The starting design was a nanobody set against a nuclear transport factor 2 family protein from Micrococcales. Its CDR3 loop lay along a strand of the target and reached across to the neighbouring helix.

Target sequence: MTTTRTPEEVFAHHGQTLGGEDLEGIISDYADDAILIVQGKVYRGKDGARQVFIQLLSDVPQAQWELETVFADDVLYLGWKATGGGRKVENGVDTFIFADGMIRVQTVVYTVQPA

Starting nanobody: EVQLVESGGGLVQPGGSLRLSCAASGRTLSSFTMAWFRQAPGQEREFVAGIRWSDGSTLYADSVRGRFTNSRDNSKNTLYLQMNSLRAEDTAVYYCAATNFYSRDFSTFAAFMRYWGQGTLVTVSS

Modelled complex:
């Protein structure tokens, strides 16, 4: 009997697909009614997630990532840094809310700098 | 892609030493973090030691701190694990792994490994 993925399992898959720059894999973790709020702008569903991650992968291509995670039930606080393509992020902060084995809500703030 | 090949495993007496090697090929390691994991029969795979390739920062599981040393040779694309003061509980298959992620929380770190070697057996037998 298979069970619904836990938040930790969803996030692990998200990290693997992000690290491999697998855009379709990244998007597969988002609910059809997901809400992403990135730098104060709202993106919805899988199409919204696609736009967000096209931009992020362009900002820091082939990145090395450093992560700090705090899970609480269905909520994840993520601090992150990235370096790629001659650029870096040192102040990335996300919050995730998971539901039904999917990412349902995500907020993201980050600033891109020269590396 | 990255290919990882471990070597250096074998039979050793308690208190002895062994040095494991993990040769990487396919891509340069400058953007990767590499790690050693081990798995004893009937147990879950556990983190042993990690190293961020770019700056040499290392992280160790509490059970091996002070006894094992992780190091790298950039010119050979090779990760080493020097294992001293070996104990019976160190008996396991040791795996080399690599990822473009780093975290001080090694449980999250393990989940993000993208490449794995086939393993090398270390047996510590009295």
């Amino acid at each position: 009997m298979t069970t619904t993925r836990t938040p930790e399992e969803v996030f692990a898959h998200h990290g693997q697909t992000l690290g491999g720059e697998d855009l379709e894999g990244i998007i597969s973790d988002y609910a059809d009614d997901a809400i992403l709020i990135v730098q104060g702008k709202v993106y919805r569903g899988k199409d919204g997630a696609r736009q967000v991650f096209i931009q992020l992968l362009s900002d820091v291509p082939q990145a090395q990532w450093e992560l700090e995670t705090v899970f609480a039930d269905d909520v994840l606080y993520l601090g992150w840094k990235a370096t790629g393509g001659g650029r870096k992020v040192e102040n990335g902060v996300d919050t995730f809310i998971f539901a039904d084995g999917m990412i349902r809500v995500q907020t993201v703030v980050y600033t891109v700098q020269p590396a | 892609e990255v290919q990882l090949v471990e070597s250096g495993g074998g039979l050793v007496q308690p208190g002895g030493s062994l040095r494991l090697s993990c040769a990487a090929s396919g891509r340069t390691l400058s953007s990767f973090t590499m790690a050693w994991f081990r798995q004893a029969p009937g147990q879950e795979r556990e983190f042993v030691a990690g190293i961020r390739w770019s700056d040499g920062s290392t992280l160790y599981a509490d059970s091996v701190r002070g006894r094992f040393t992780n190091s790298r040779d950039n010119s050979k694309n090779t990760l080493y694990l020097q294992m001293n003061s070996l104990r019976a509980e160190d008996t396991a298959v040791y795996y080399c792994a690599a990822t473009n992620f780093y975290s001080r929380d090694f449980s999250t770190f393990a989940a993000f490994m993208r490449y794995w070697g086939q393993g090398t057996l270390v047996t510590v037998s009295s």

All structures and outcomes described here were computed, and none was measured in an assay. Residues are numbered sequentially along each chain, without an antibody numbering scheme.

In CDR3, the backbone of Asn100 paired with the target's Trp65, and that of Tyr102 with Trp65 and Leu67, much as strands pair in a sheet. Between them, the binder's Phe101 rested against Gly15 and Gly19 of the helix and Trp65 and Leu67 of the strand. Further along the loop, Phe112 covered the target's Phe11, Ala12, Gly15 and Leu67. From CDR2, Arg52 formed a salt bridge with the target's Glu66. Each candidate was made from the best design so far, the incumbent, and compared with it.

The first candidate, F32Y in CDR1, was predicted to bind about as well as the starting design. Phenylalanine only grazed the target's Gln64, and tyrosine did the same, so the added hydroxyl apparently found nothing useful to do. The mutation was not kept.

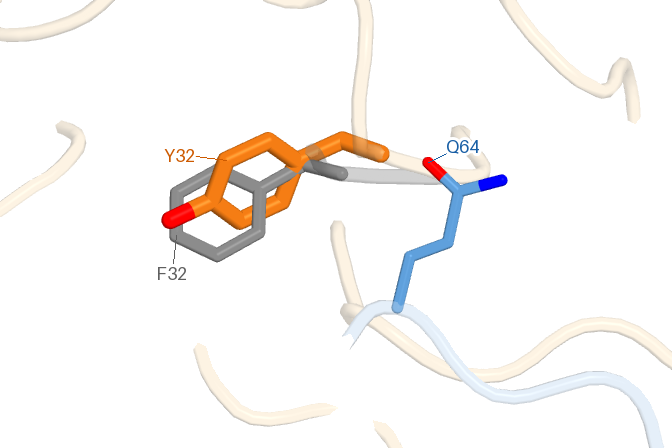
F32Y beside the target's Gln64, with the old side chain in gray, the new one in orange and the target in blue. Here and below, any dashes link polar atoms that lie close in one sampled model; only those that persist from model to model count as bonds in the text.

F32K, at the same position, was disfavored by the calculation. Lysine brushed Gln64 just as the ring had, so the contacts did not explain the decline. A flexible, charged chain may have supported the binder's own loops less well than an aromatic ring.

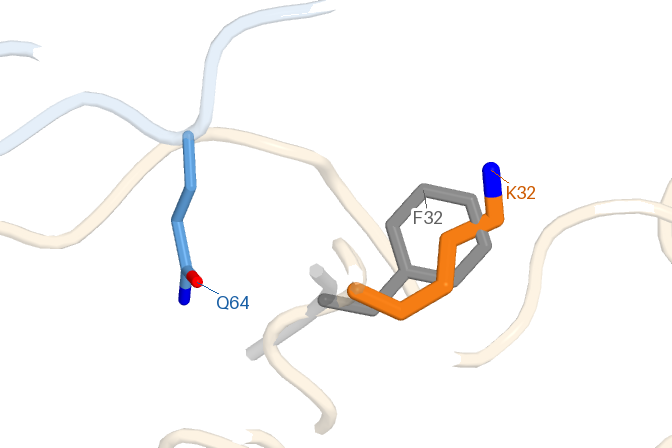
F32K near the target's Gln64.

With S103E in CDR3, the modelled interface deteriorated sharply. Serine had donated a hydrogen bond to the backbone of the target's Leu67, and with glutamate the complex could no longer be placed reliably. Glutamate is longer, cannot normally donate that bond, and would have brought negative charge near the target's Glu68. Any of these could have contributed.

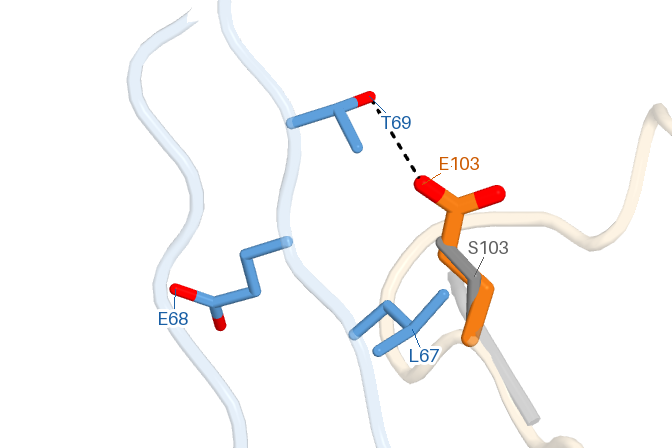
S103E with the target's Leu67, Glu68 and Thr69.

The CDR3 combination F101W/R104K/F112Y was predicted to bind far worse. Both phenylalanines had sat on the largely nonpolar surface around the target's Gly15 and Leu67, while Arg104 had only skimmed Glu68. No dependable arrangement emerged for the new side chains. A larger ring at 101 or a hydroxyl at 112 may have fitted poorly, but no single mutation could be blamed.

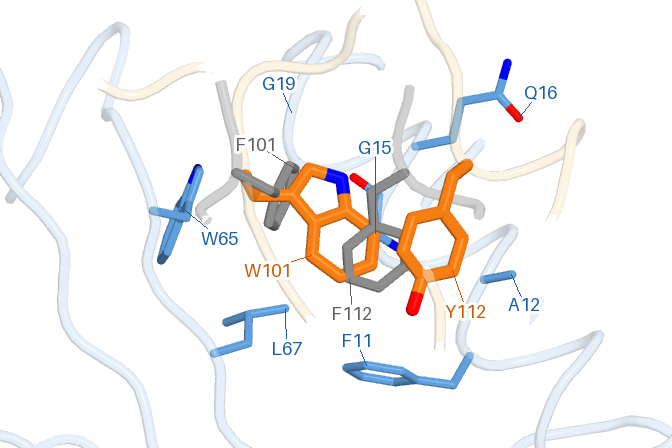
F101W and F112Y against the target's Phe11, Ala12, Gly15, Gln16, Gly19, Trp65 and Leu67.

The calculation strongly disfavored Y102E. Besides pairing with the target strand through its backbone, the tyrosine had lain against the target's Glu66, and its replacement left the binder's placement uncertain. Removing the ring and setting one carboxylate beside another plausibly upset this central stretch.

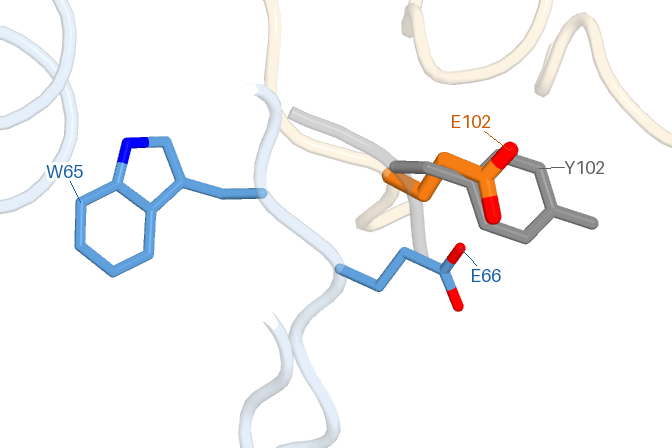
Y102E next to the target's Trp65 and Glu66.

S31Q in CDR1 left predicted binding essentially unchanged. Where serine had made only glancing contact with the target's Gln64, the new residue hydrogen-bonded to it through its backbone. That bond brought no evident benefit, and the starting design remained the incumbent.

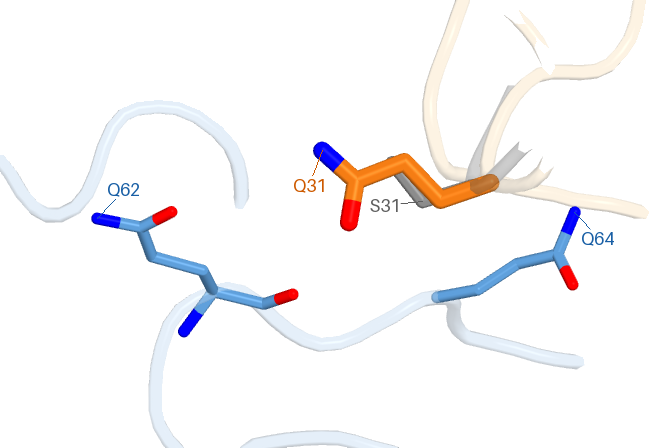
S31Q near the target's Gln62 and Gln64.

F112L in CDR3 was predicted to bind far better. Leucine kept the packing on the target's Ala12 and Gly15 but gave up that on Phe11 and Leu67. Elsewhere in the loop, Asp105 and Thr108 gained hydrogen bonds to the target's Thr69. A smaller, still hydrophobic side chain probably let the loop settle more comfortably against the target, even though it covered less surface itself. This candidate became the incumbent.

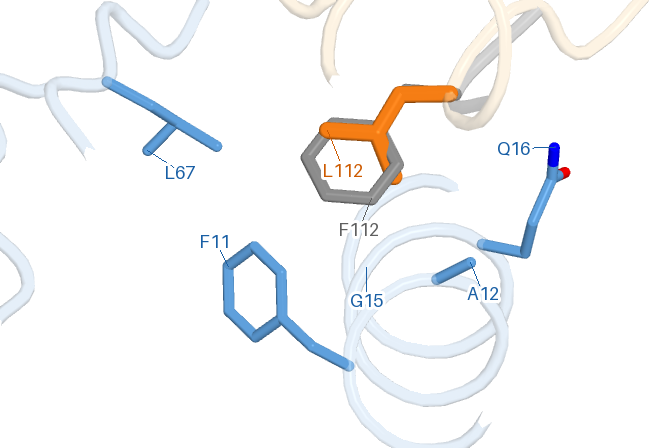
F112L with the target's Phe11, Ala12, Gly15, Gln16 and Leu67.

With S31T/Y102F/T108I, the modelled interface improved. Thr31 was as marginal to the target's Gln64 as serine had been, and Phe102 preserved both the strand pairing and the packing on Glu66. At 108 in CDR3, isoleucine exchanged threonine's hydrogen bond to Thr69 for packing against the target's Phe11 and Phe71. The binder's Ser54 also gained a hydrogen bond to Gln64, while Ser103 lost its bond to Leu67.

A branched hydrocarbon suits such an aromatic patch, which made Ile108 an attractive explanation, though its contribution was never isolated. All three mutations were carried forward.

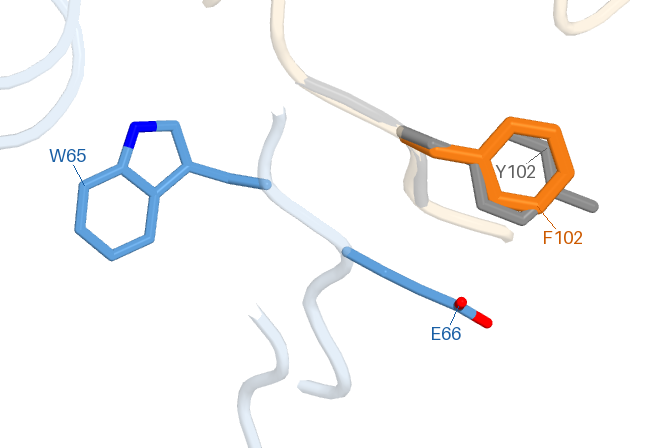
Y102F beside the target's Trp65 and Glu66.

S103A made no appreciable difference to the calculation and was set aside. In this incumbent the serine merely brushed the target's Leu67, as did alanine, although the binder's Asp105 lost its hydrogen bond to Thr69. The hydroxyl seemed dispensable by this stage, suggesting that glutamate's earlier trouble owed something to size or charge.

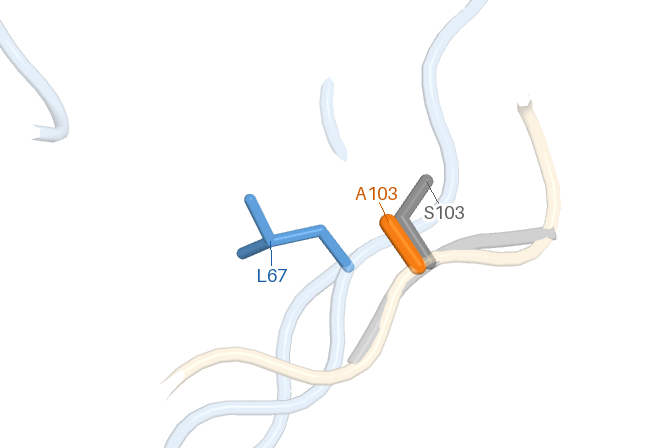
S103A near the target's Leu67.

F32R was predicted to bind worse than the incumbent. Arginine engaged the target's Gln64 more than phenylalanine had, packing on it and adding a hydrogen bond from its backbone, but the binder's Ser54 lost its own bond to that residue. Together with the lysine and tyrosine results, this suggested that position 32 preferred an aromatic ring to a long, positive chain.

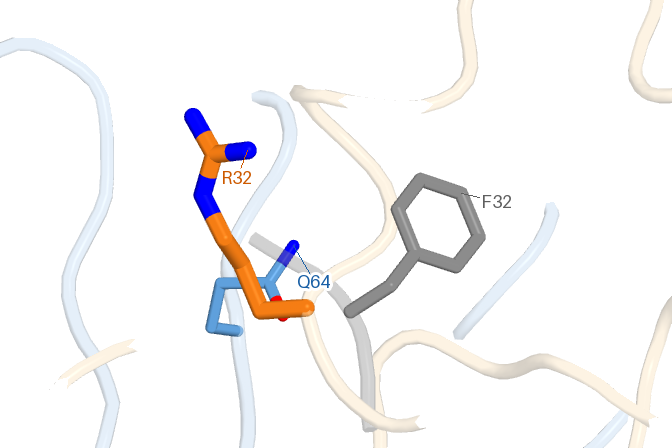
F32R beside the target's Gln64.

For S30A in CDR1, the modelled interface was neither better nor worse. Both serine and alanine lay at the fringe, scarcely reaching the target's Gln64, so the hydroxyl presumably had little to contribute. The incumbent stood.

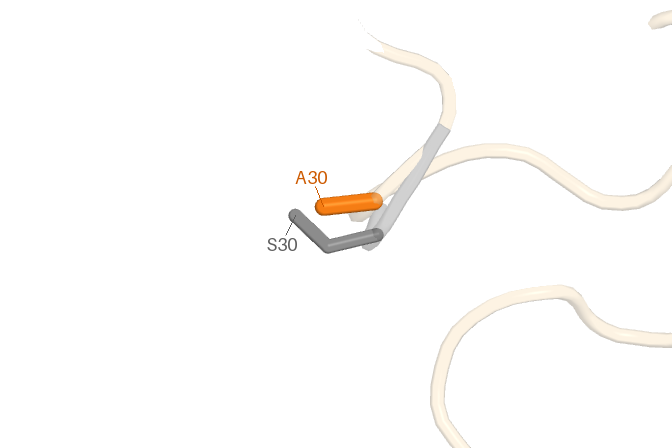
S30A, with no target residue close enough to be drawn.

The calculation favored F109L in CDR3. Neither side chain kept up a contact with the target, but the binder's Leu112 now packed on Gln16 as well. The effect was probably indirect, with the smaller residue changing how the loop sat against the helix. This candidate took over as the incumbent.

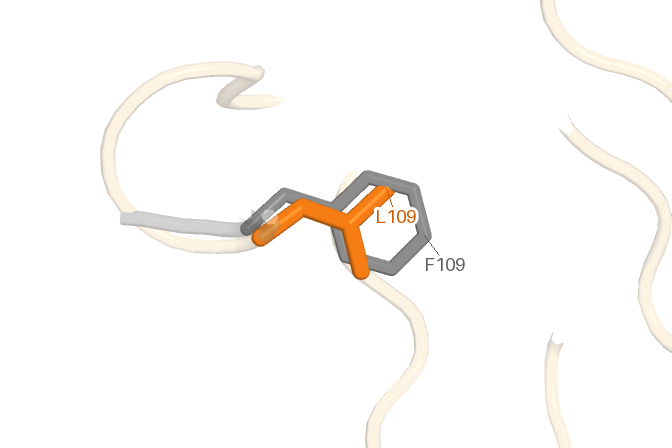
F109L, with no target residue near enough to be shown.

T31E/L112S/R114L was predicted to bind much worse. Glu31 gained a hydrogen bond from its backbone to the target's Gln64, and Leu114, like the arginine before it, only skimmed the helix. Ser112 gave up leucine's packing on Ala12, Gly15 and Gln16, retaining just a light touch on the last.

The neighbours shifted too. The binder's Ile108 moved from Phe71 to Thr69, Ala111 traded its hydrogen bond to Gln16 for packing on Ala12, and Ser54 lost its bond to Gln64. Removing the hydrophobic cover at 112 was a likely cause, but the mutations were not tested separately.

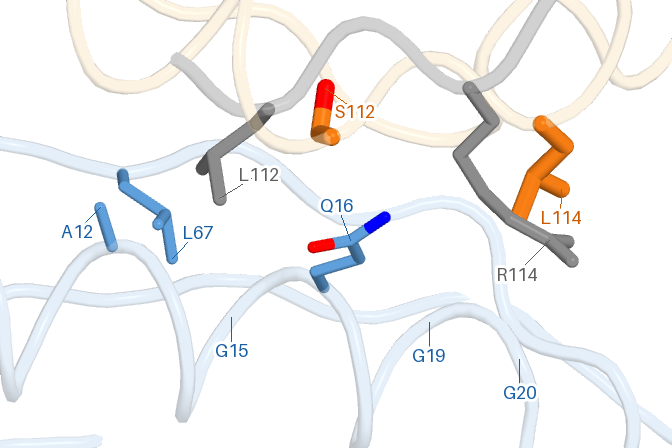
L112S and R114L with the target's Ala12, Gly15, Gln16, Gly19, Gly20 and Leu67.

F102K made the modelled interface deteriorate severely. Lysine kept the strand pairing and still lay against the target's Glu66, and the binder's Asn100 gained packing on Gln64. However, Arg52 lost its salt bridge to Glu66, and Ser54 its hydrogen bond to Gln64. The new positive charge may have displaced the arginine. Since glutamate had also fared badly here, the position appeared to want an uncharged ring, even beside an acidic residue.

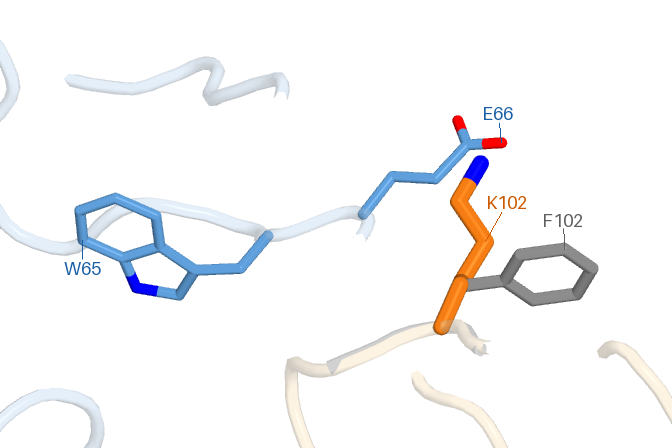
F102K next to the target's Trp65 and Glu66.

N100H in CDR3 was predicted to bind about the same as the incumbent and was not adopted. Histidine kept the packing on the target's Gly19 and the backbone pairing with Trp65. It lacked asparagine's hydrogen bonds to the backbones of Gly19 and Ala63, and the binder's Leu112 no longer packed on Gln16. Those contacts seemed less important than the ones retained.

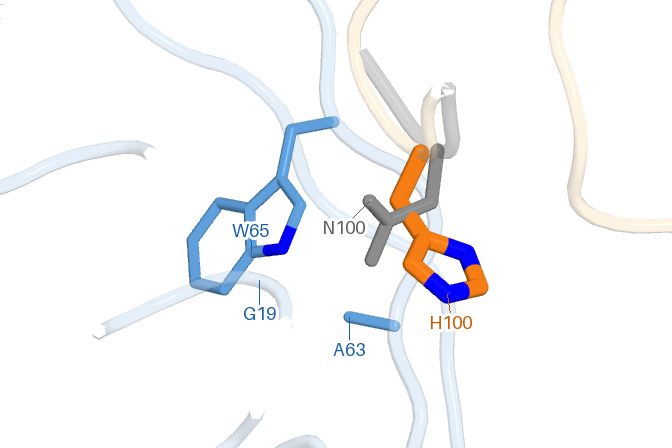
N100H with the target's Gly19, Ala63 and Trp65.

The best design overall was the one reached with F109L, carrying S31T/Y102F/T108I/F109L/F112L. It was predicted to bind far better than the starting nanobody, and its interface was modelled with confidence.

Final nanobody: EVQLVESGGGLVQPGGSLRLSCAASGRTLSTFTMAWFRQAPGQEREFVAGIRWSDGSTLYADSVRGRFTNSRDNSKNTLYLQMNSLRAEDTAVYYCAATNFFSRDFSILAALMRYWGQGTLVTVSS

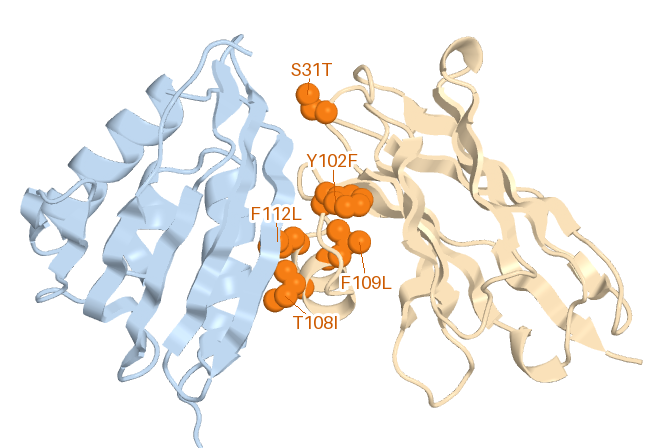
The whole final complex, with the target in pale blue, the binder in pale orange and the side chains that differ from the start as orange spheres.

For this target, the predictions favored a CDR3 whose backbone at 100 and 102 paired with the strand at Trp65 and Leu67. Phe101 bridged strand and helix, and an uncharged aromatic ring at 102 lay against the target's Glu66. From CDR2, Arg52 supplied the salt bridge to Glu66 and Ser54 a hydrogen bond to Gln64.

Toward the helix, the calculation preferred moderately sized hydrophobic side chains: leucine at 112 over the target's Ala12, Gly15 and Gln16, leucine at 109 in an apparently supporting role and, less certainly, isoleucine at 108 against Phe11 and Phe71. The binder's backbone at 111 and 113 added hydrogen bonds to Gln16. Position 103 did well with a small residue and 32 with an aromatic one, while 30, 31 and 100 tolerated the single mutations tried.

The predictions argued against either charge at 102, glutamate at 103 and positive side chains at 32. More tentatively, because they came only in combinations, they also argued against tryptophan at 101 and a hydroxyl-bearing side chain at 112.